The starting design was a nanobody of 119 residues, and it had no well-defined way of sitting on its target, an HTH cro/C1-type domain-containing protein. Every structure and outcome here came from prediction, with no affinity measured in a laboratory.

The target sequence: MQVRTRIQELRKQGKITQEELADALGVTRQTIISLENGKYNASLQLAYKIARFFDKTIEEVFLFEEEETVCG

The starting nanobody: QVQLQESGGGLVQAGGSLRLSCAASGTDFSKHTMGWYRQAPGKQREWVAGISRSGFTLYADFVKGRFTISRDNAKNTVFLQMNSLKPEDTAVYYCNRIGGDSPGDPDPWGKGTQVTVSS

Predicted complex (target, then binder):
């Protein structure tokens, strides 16, 4: 599932490089790149840390725009 | 407009400590994540630390537990307690907002406060 995020926007507004954010969160720079490109594979804990750092909810940072469809 | 005033810098011996302060006007920074940055001569400005409204903190890797960011929302002020200072920490230190909005113009930088660590 591809999830659009505001991570790049918020990071650039904060003048933080991908490497700086990755190091602070204890992840690789590649992980940050993947999150920014919508190839989300981070744990819930990581998503929460990112959202809290930017003073947002998870849903304000990780944009789940499609309605959930019940599998059936 | 947002105005930022850094203070508390100075000359200190390696291993010493300084406490930097940042006062903000023109913004209610109690509603924003705030950060500290530094720029050494001939280098790009780099992020040092950030603190969310609720007190959640992140630090650059080079800090390694030596610095502590804090905030006093009632005074619209952010602090950076710097311990175990090294000569490579020598730089002009700045504070600014981190994220939160998309204004037409970026927030202006203050003049910064010079930190000089002698060996």
């Amino acid at each position: 599932m591809q999830v659009r995020t505001r991570i790049q926007e918020l990071r650039k507004q904060g003048k933080i490089t991908q490497e700086e954010l990755a190091d602070a969160l204890g992840v690789t720079r590649q992980t940050i790149i993947s999150l920014e490109n919508g190839k989300y594979n981070a744990s819930l804990q990581l998503a929460y840390k990112i959202a809290r750092f930017f003073d947002k909810t998870i849903e304000e940072v990780f944009l789940f725009e499609e309605e959930e469809t019940v599998c059936g | 407009q947002v105005q930022l005033q850094e203070s508390g810098g100075g000359l200190v011996q390696a291993g010493g400590s300084l406490r930097l302060s940042c006062a903000a006007s023109g913004t209610d920074f109690s509603k924003h994540t705030m950060g500290w940055y530094r720029q050494a001569p001939g280098k790009q400005r780099e992020w040092v630390a950030g603190i969310s409204r609720s007190g959640f903190t992140l630090y650059a890797d080079f800090v390694k537990g030596r610095f502590t960011i804090s905030r006093d929302n009632a005074k619209n002020t952010v602090f950076l307690q710097m311990n175990s200072l090294k000569p490579e920490d020598t730089a002009v230190y700045y504070c600014n907002r981190i994220g939160g909005d998309s204004p037409g113009d970026p927030d202006p930088w203050g003049k910064g406060t010079q930190v000089t660590v002698s060996s």

Residues are numbered sequentially along each chain, without an antibody numbering scheme. Substitutions were always made in the binder, on the best design so far, which I'll call the parent sequence.

Trial 1 was P103V in CDR3, where the proline, with no settled pose, had no contacts to name. Checked in silico, it looked like a wash. The valine variant was equally unsettled, and the parent sequence stayed.

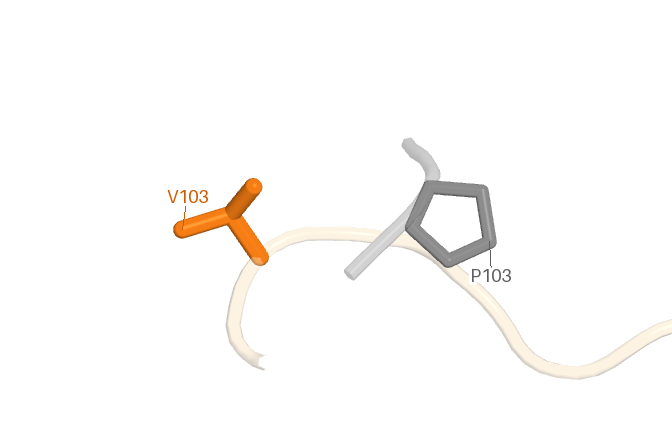
P103V, with the old binder laid onto the new pose and no target residue near enough to draw; close-ups show old side chains in gray, new ones in orange and target residues in blue. Here and below, any dashes link polar atoms that lie close in one sampled model; the text goes by what most predictions agree on, which may be fewer bonds.

Trial 2 combined S52D and Y59R in CDR2 with G100P in CDR3, none of which had known partners. Swapping these in left a weaker predicted binder. No reliable pose emerged to explain why, and we set them aside.

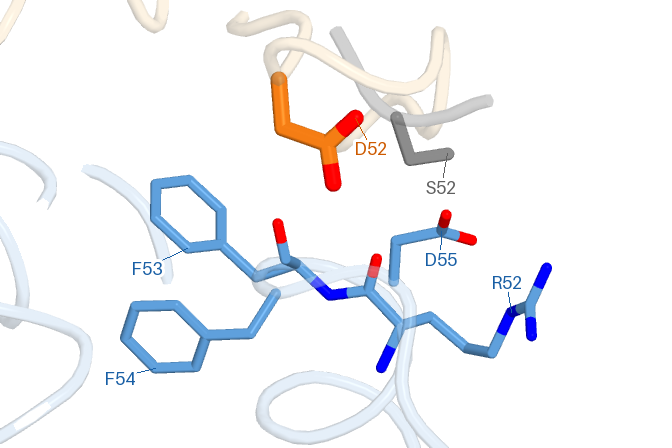
S52D beside target R52, F53, F54 and D55.

Trial 3 paired T33M in CDR1 with Y59I in CDR2, again with no starting contacts to go on. One would have expected this variant to bind about as tightly as the parent sequence. The extra hydrophobic character brought no definite pose and was not kept.

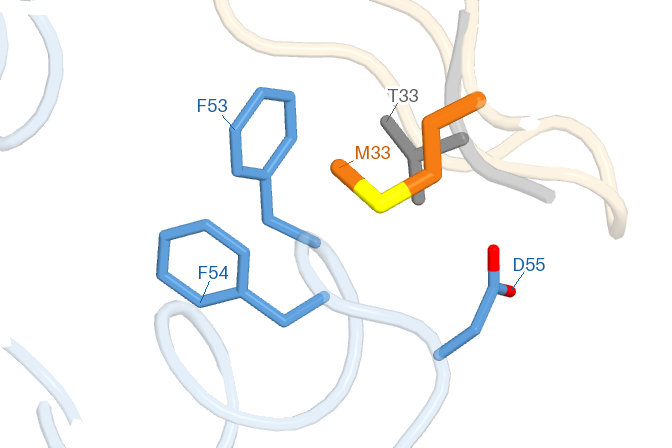
T33M beside target F53, F54 and D55.

Trial 4 made S54G in CDR2 and I98Y and G100E in CDR3, all at positions with unknown partners. Introducing them gave no real shift in predicted binding. The placement remained uncertain, and the parent sequence stood.

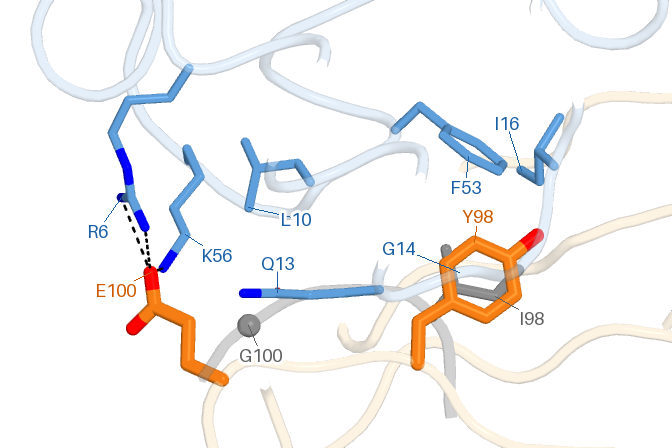
I98Y and G100E with target residues including Q13, G14, I16 and F53.

Trial 5 tried S54N and L58V, at two CDR2 positions with no established contacts. In this mutant, modelled binding was diminished. Without a dependable pose I can't offer a structural reason, and both were dropped.

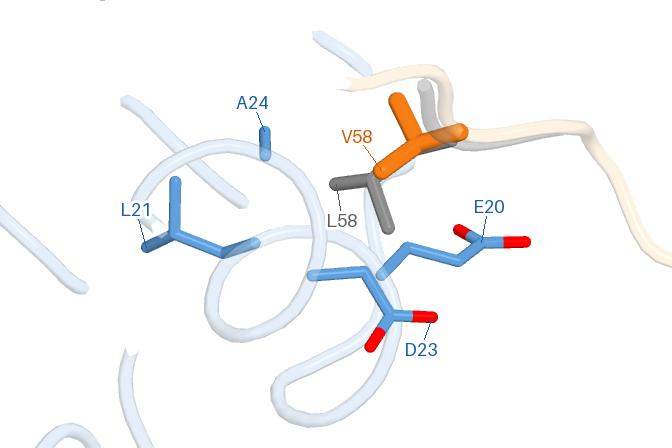
L58V near target E20, L21, D23 and A24, with the old binder laid onto the new pose.

Trial 6 was T33V alone, exchanging the hydroxyl of a still unplaced CDR1 threonine for a methyl. The computational check showed about the same binding. The valine did rest against target F54, a reasonable hydrophobic pairing, but that brought no clear advantage and the threonine stayed.

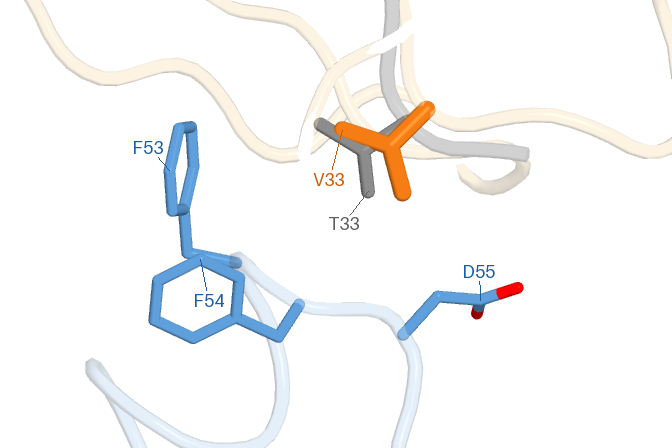
T33V beside target F53, F54 and D55.

Trial 7 brought together R53S and F56Y in CDR2 and G104S in CDR3, where the old residues had no assignable contacts. The swap left the nanobody a stronger predicted binder, and this became the parent sequence.

Now we had an interface to read. Binder S53 hydrogen-bonded to target D55 through both backbone and side chain. Binder Y56 lay against target K49, R52 and F53, while binder S104 found no lasting partner. A small hydroxyl suits a carboxylate, and an aromatic ring can cover both another ring and the long stems of basic residues. CDR2 was therefore the likely source of the gain, though no substitution was tested alone.

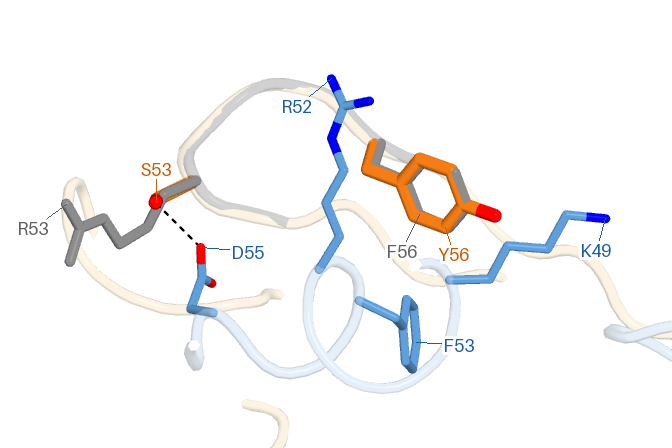
F56Y and R53S with target K49, R52, F53 and D55.

Trial 8 was S53T, at the CDR2 serine that hydrogen-bonded to target D55. One would have expected this variant to bind far more weakly than the parent sequence. The defined pose disappeared, so serine stayed. Threonine also carries a hydroxyl, which suggests that its extra methyl crowded the site or disturbed the hydrogen-bond geometry.

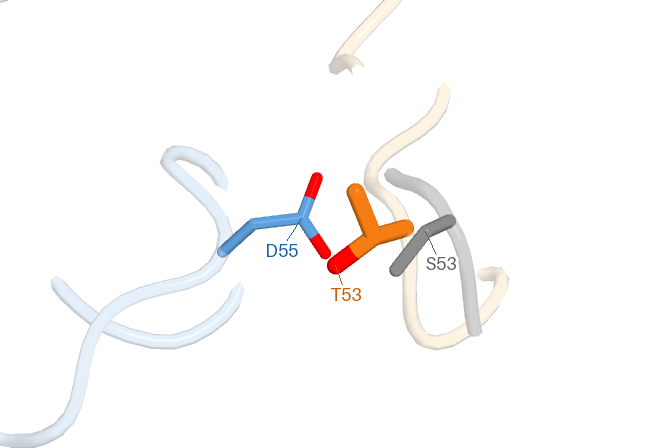
S53T near target D55, with the variant laid onto the earlier design's pose.

Trial 9 made I98T and G99H in CDR3. Binder I98 had nestled against target G14, I16, F53 and F54, while binder G99 grazed Q13 and G14. Introducing the pair brought a decline in predicted binding, and it was discarded. The pose became uncertain, perhaps because threonine was too polar for that hydrophobic patch, or histidine too large for the glycine's place.

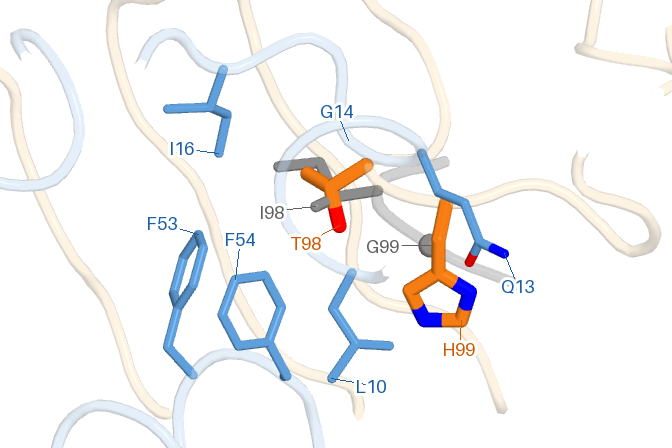
I98T and G99H with target residues including G14, I16, F53 and F54.

Trial 10 tried S52N and S53R in CDR2, where binder S52 leaned on target F53 and binder S53 bonded to D55. This mutant's computed binding was diminished, and it was not kept. Its pose was unresolved. Arginine might seem a natural partner for aspartate, but the site probably favored serine's short reach, though the asparagine may also have contributed.

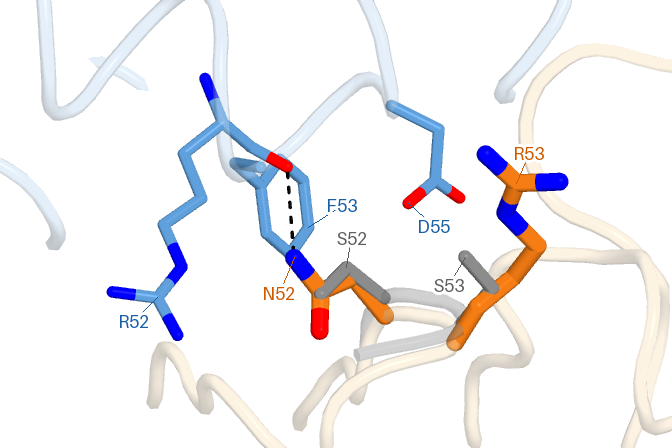
S52N and S53R with target R52, F53 and D55.

Trial 11 combined Y56R in CDR2 with I98L and G100F in CDR3. The tyrosine had covered target K49, R52 and F53, the isoleucine had met G14, I16, F53 and F54, and the glycine had brushed Q13. In silico, this looked like a large downgrade, and the parent sequence stood. No trustworthy pose remained. Arginine beside two positive target residues was one plausible cause, and the altered shape of the leucine was another.

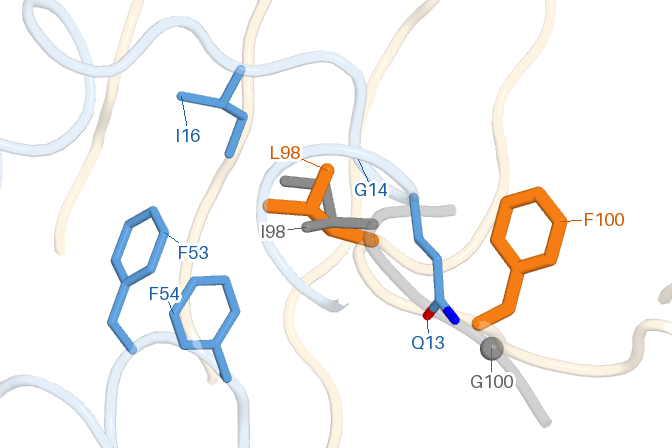
I98L and G100F with target Q13, G14, I16, F53 and F54.

Trial 12 was G99A alone, at the CDR3 glycine that skimmed target Q13 and G14. Swapping in alanine made a stronger predicted binder, which became the parent sequence.

The alanine pressed against target F54, and neighboring binder I98 gained a backbone-to-backbone hydrogen bond with target G14. An unfavorable approach between binder D61 and target D23, both negative, also went away. The methyl probably filled a small hydrophobic gap and steadied the loop.

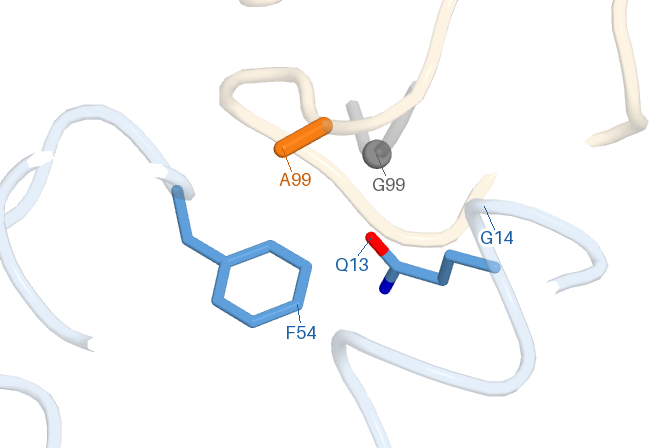
G99A with target Q13, G14 and F54.

Trial 13 paired H32T in CDR1 with P103V in CDR3. The histidine had only grazed target D55, and the proline E9 and Q13. One would have expected this variant to bind more tightly, and it took over as the parent sequence.

The threonine still only grazed D55, and the valine Q13, so the contacts did not explain the gain. P103V had been neutral in the starting design, but we can't tell whether its new background or H32T made the difference.

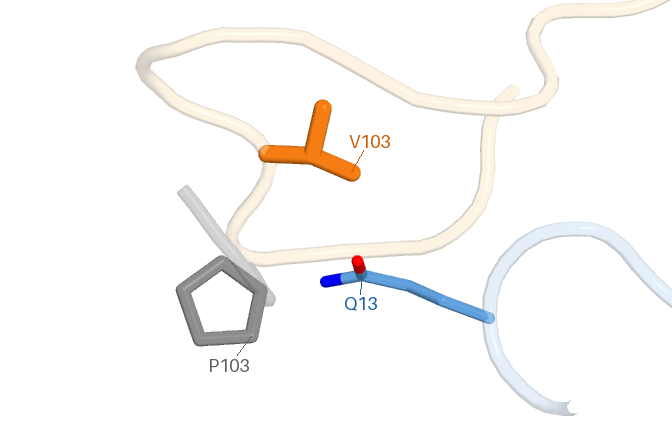
P103V near target Q13, with the old binder laid onto the new pose.

Trial 14 made L58F in CDR2 and I98L and G100E in CDR3. Binder L58 had rested on target A24, L25 and F53, binder I98 on G14, I16, F53 and F54, and binder G100 had been faintly in touch with K56. Introducing all three gave a steep decline in predicted binding, and none was kept.

The phenylalanine met target A24, K49, R52 and F53, leaving L25, and the glutamate just reached Q13. Leucine at 98 retained only F53. Binder S52 and Y56 both lost target F53, and binder D61 came close to target D23 again. The larger ring may have displaced its neighbors, or leucine may have fitted the patch poorly despite being isoleucine's isomer.

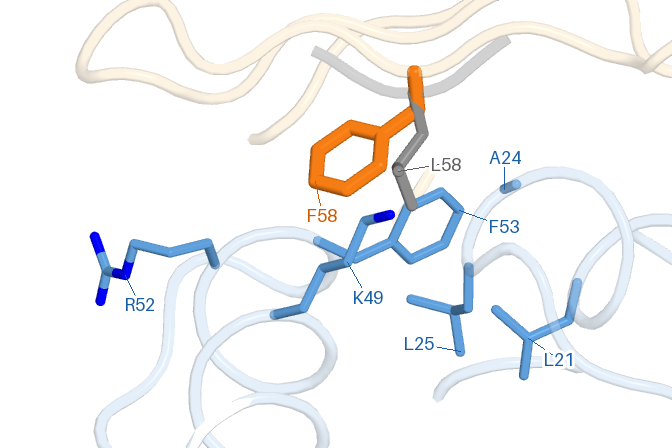
L58F with target residues including A24, L25, K49, R52 and F53.

Trial 15 tried S54T in CDR2 with D101P and D105E in CDR3. The serine had lightly touched target R52 and D55, and neither aspartate had a regular partner. The mutant's predicted binding was preserved. The new residues repeated that sparse pattern, which probably explained the tie, and the parent sequence stayed.

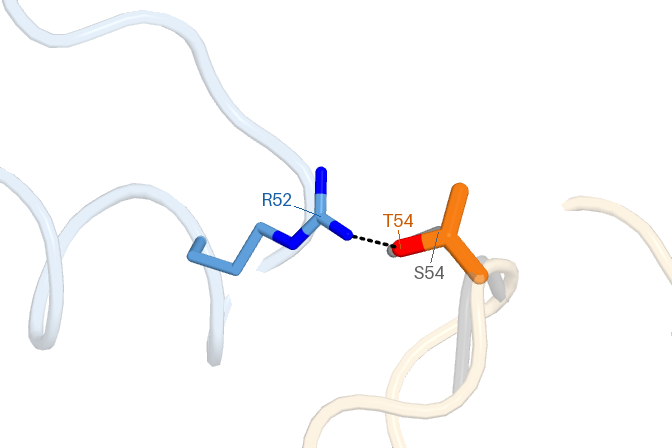
S54T near target R52.

Trial 16 combined G50T in CDR2 with A99D in CDR3. The glycine had sat at the edge of target F53, and the alanine against F54. Checked in silico, the pair looked like a major downgrade and was dropped. The pose dissolved, plausibly because a charge now faced a hydrophobic ring, or because threonine needed room that glycine had not.

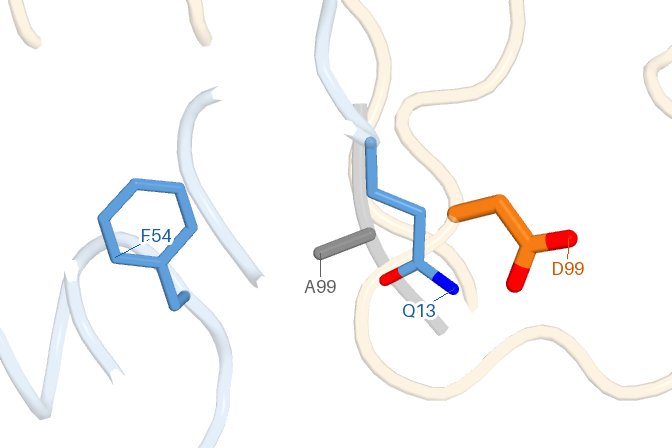
A99D near target Q13 and F54, with the variant laid onto the earlier design's pose.

Trial 17 made S54T in CDR2 with D105E and P106D in CDR3. Binder S54 had brushed target R52 and D55, binder D105 had no consistent partner, and binder P106 had skimmed K15. These swaps left a stronger predicted binder, and it became the parent sequence.

The threonine just reached target D55 and the new aspartate held nothing steadily, but binder E105 settled against target K12, a suitably opposite charge. Binder V103 now lay on target Q13, and the backbone of binder S104 hydrogen-bonded to target K15. Since S54T and D105E had made no difference alongside D101P, removing the proline at 106 may have let the loop settle, though that was never isolated.

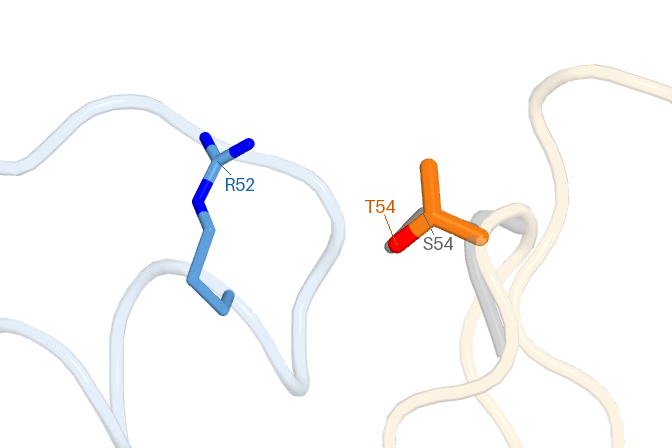
S54T beside target R52.

Trial 18 paired Y56F in CDR2 with E105Y in CDR3. The tyrosine had covered target K49, R52 and F53, and the glutamate had leaned on K12. One would have expected binding about as tight as that of the parent sequence, which was retained.

The phenylalanine kept the same partners, suggesting that the ring mattered more than its hydroxyl. The new tyrosine only brushed target Q13 and K15, and binder S104 lost its hydrogen bond, so those outer contacts seemed dispensable in this combination.

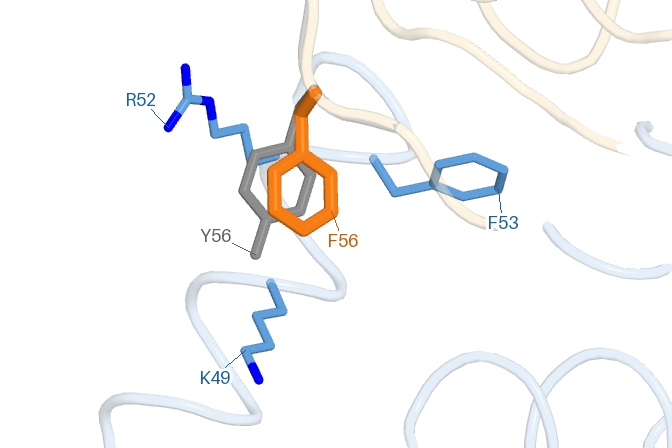
Y56F with target K49, R52 and F53.

The best design overall was thus the one from trial 17, carrying H32T, R53S, S54T, F56Y, G99A, P103V, G104S, D105E and P106D. It had a confidently modelled interface and was predicted to bind far better than the start.

Its sequence: QVQLQESGGGLVQAGGSLRLSCAASGTDFSKTTMGWYRQAPGKQREWVAGISSTGYTLYADFVKGRFTISRDNAKNTVFLQMNSLKPEDTAVYYCNRIAGDSVSEDDPWGKGTQVTVSS

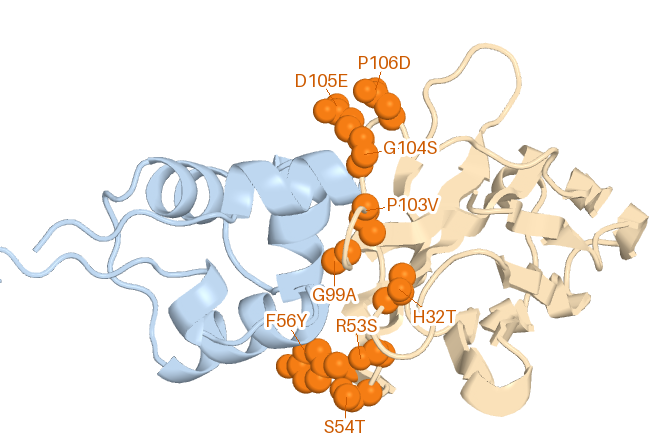
The whole final complex, with the target in pale blue, the binder in pale orange and side chains that differ from the start as orange spheres.

So what did this target want? The predictions favored closely fitted hydrophobic cover over target F53 and F54, at a helix end, and over nearby I16, A24 and L25. That came from binder isoleucine at 98, which also bonded through its backbone to target G14, along with alanine at 99, leucine at 58 and serine at 52. An aromatic ring at binder 56 covered target K49, R52 and F53. Beside this patch, target D55 took hydrogen bonds from small hydroxyl residues, binder S53 and T33.

The framework contributed in the model too, though it was never varied. Binder W47 lay on target I16, E20 and A24, and binder Y37 and W109 on K15. Binder residues 103 to 105 added outer contacts with target K12, Q13 and K15, with more apparent freedom at 105.

The clearest thing the predictions disfavored was replacing binder S53, even with threonine. From combined substitutions, they also argued against reshaping I98, putting bulk or charge at 99, enlarging residue 50 or 58, and placing a positive charge at 56. Acidic framework residues near target E20 and D23 deserved caution as well, since binder E46 still sat close to target E20. Above all, the predictions favored exact fit at the center of the interface, where a single methyl helped at one position and did great harm at another.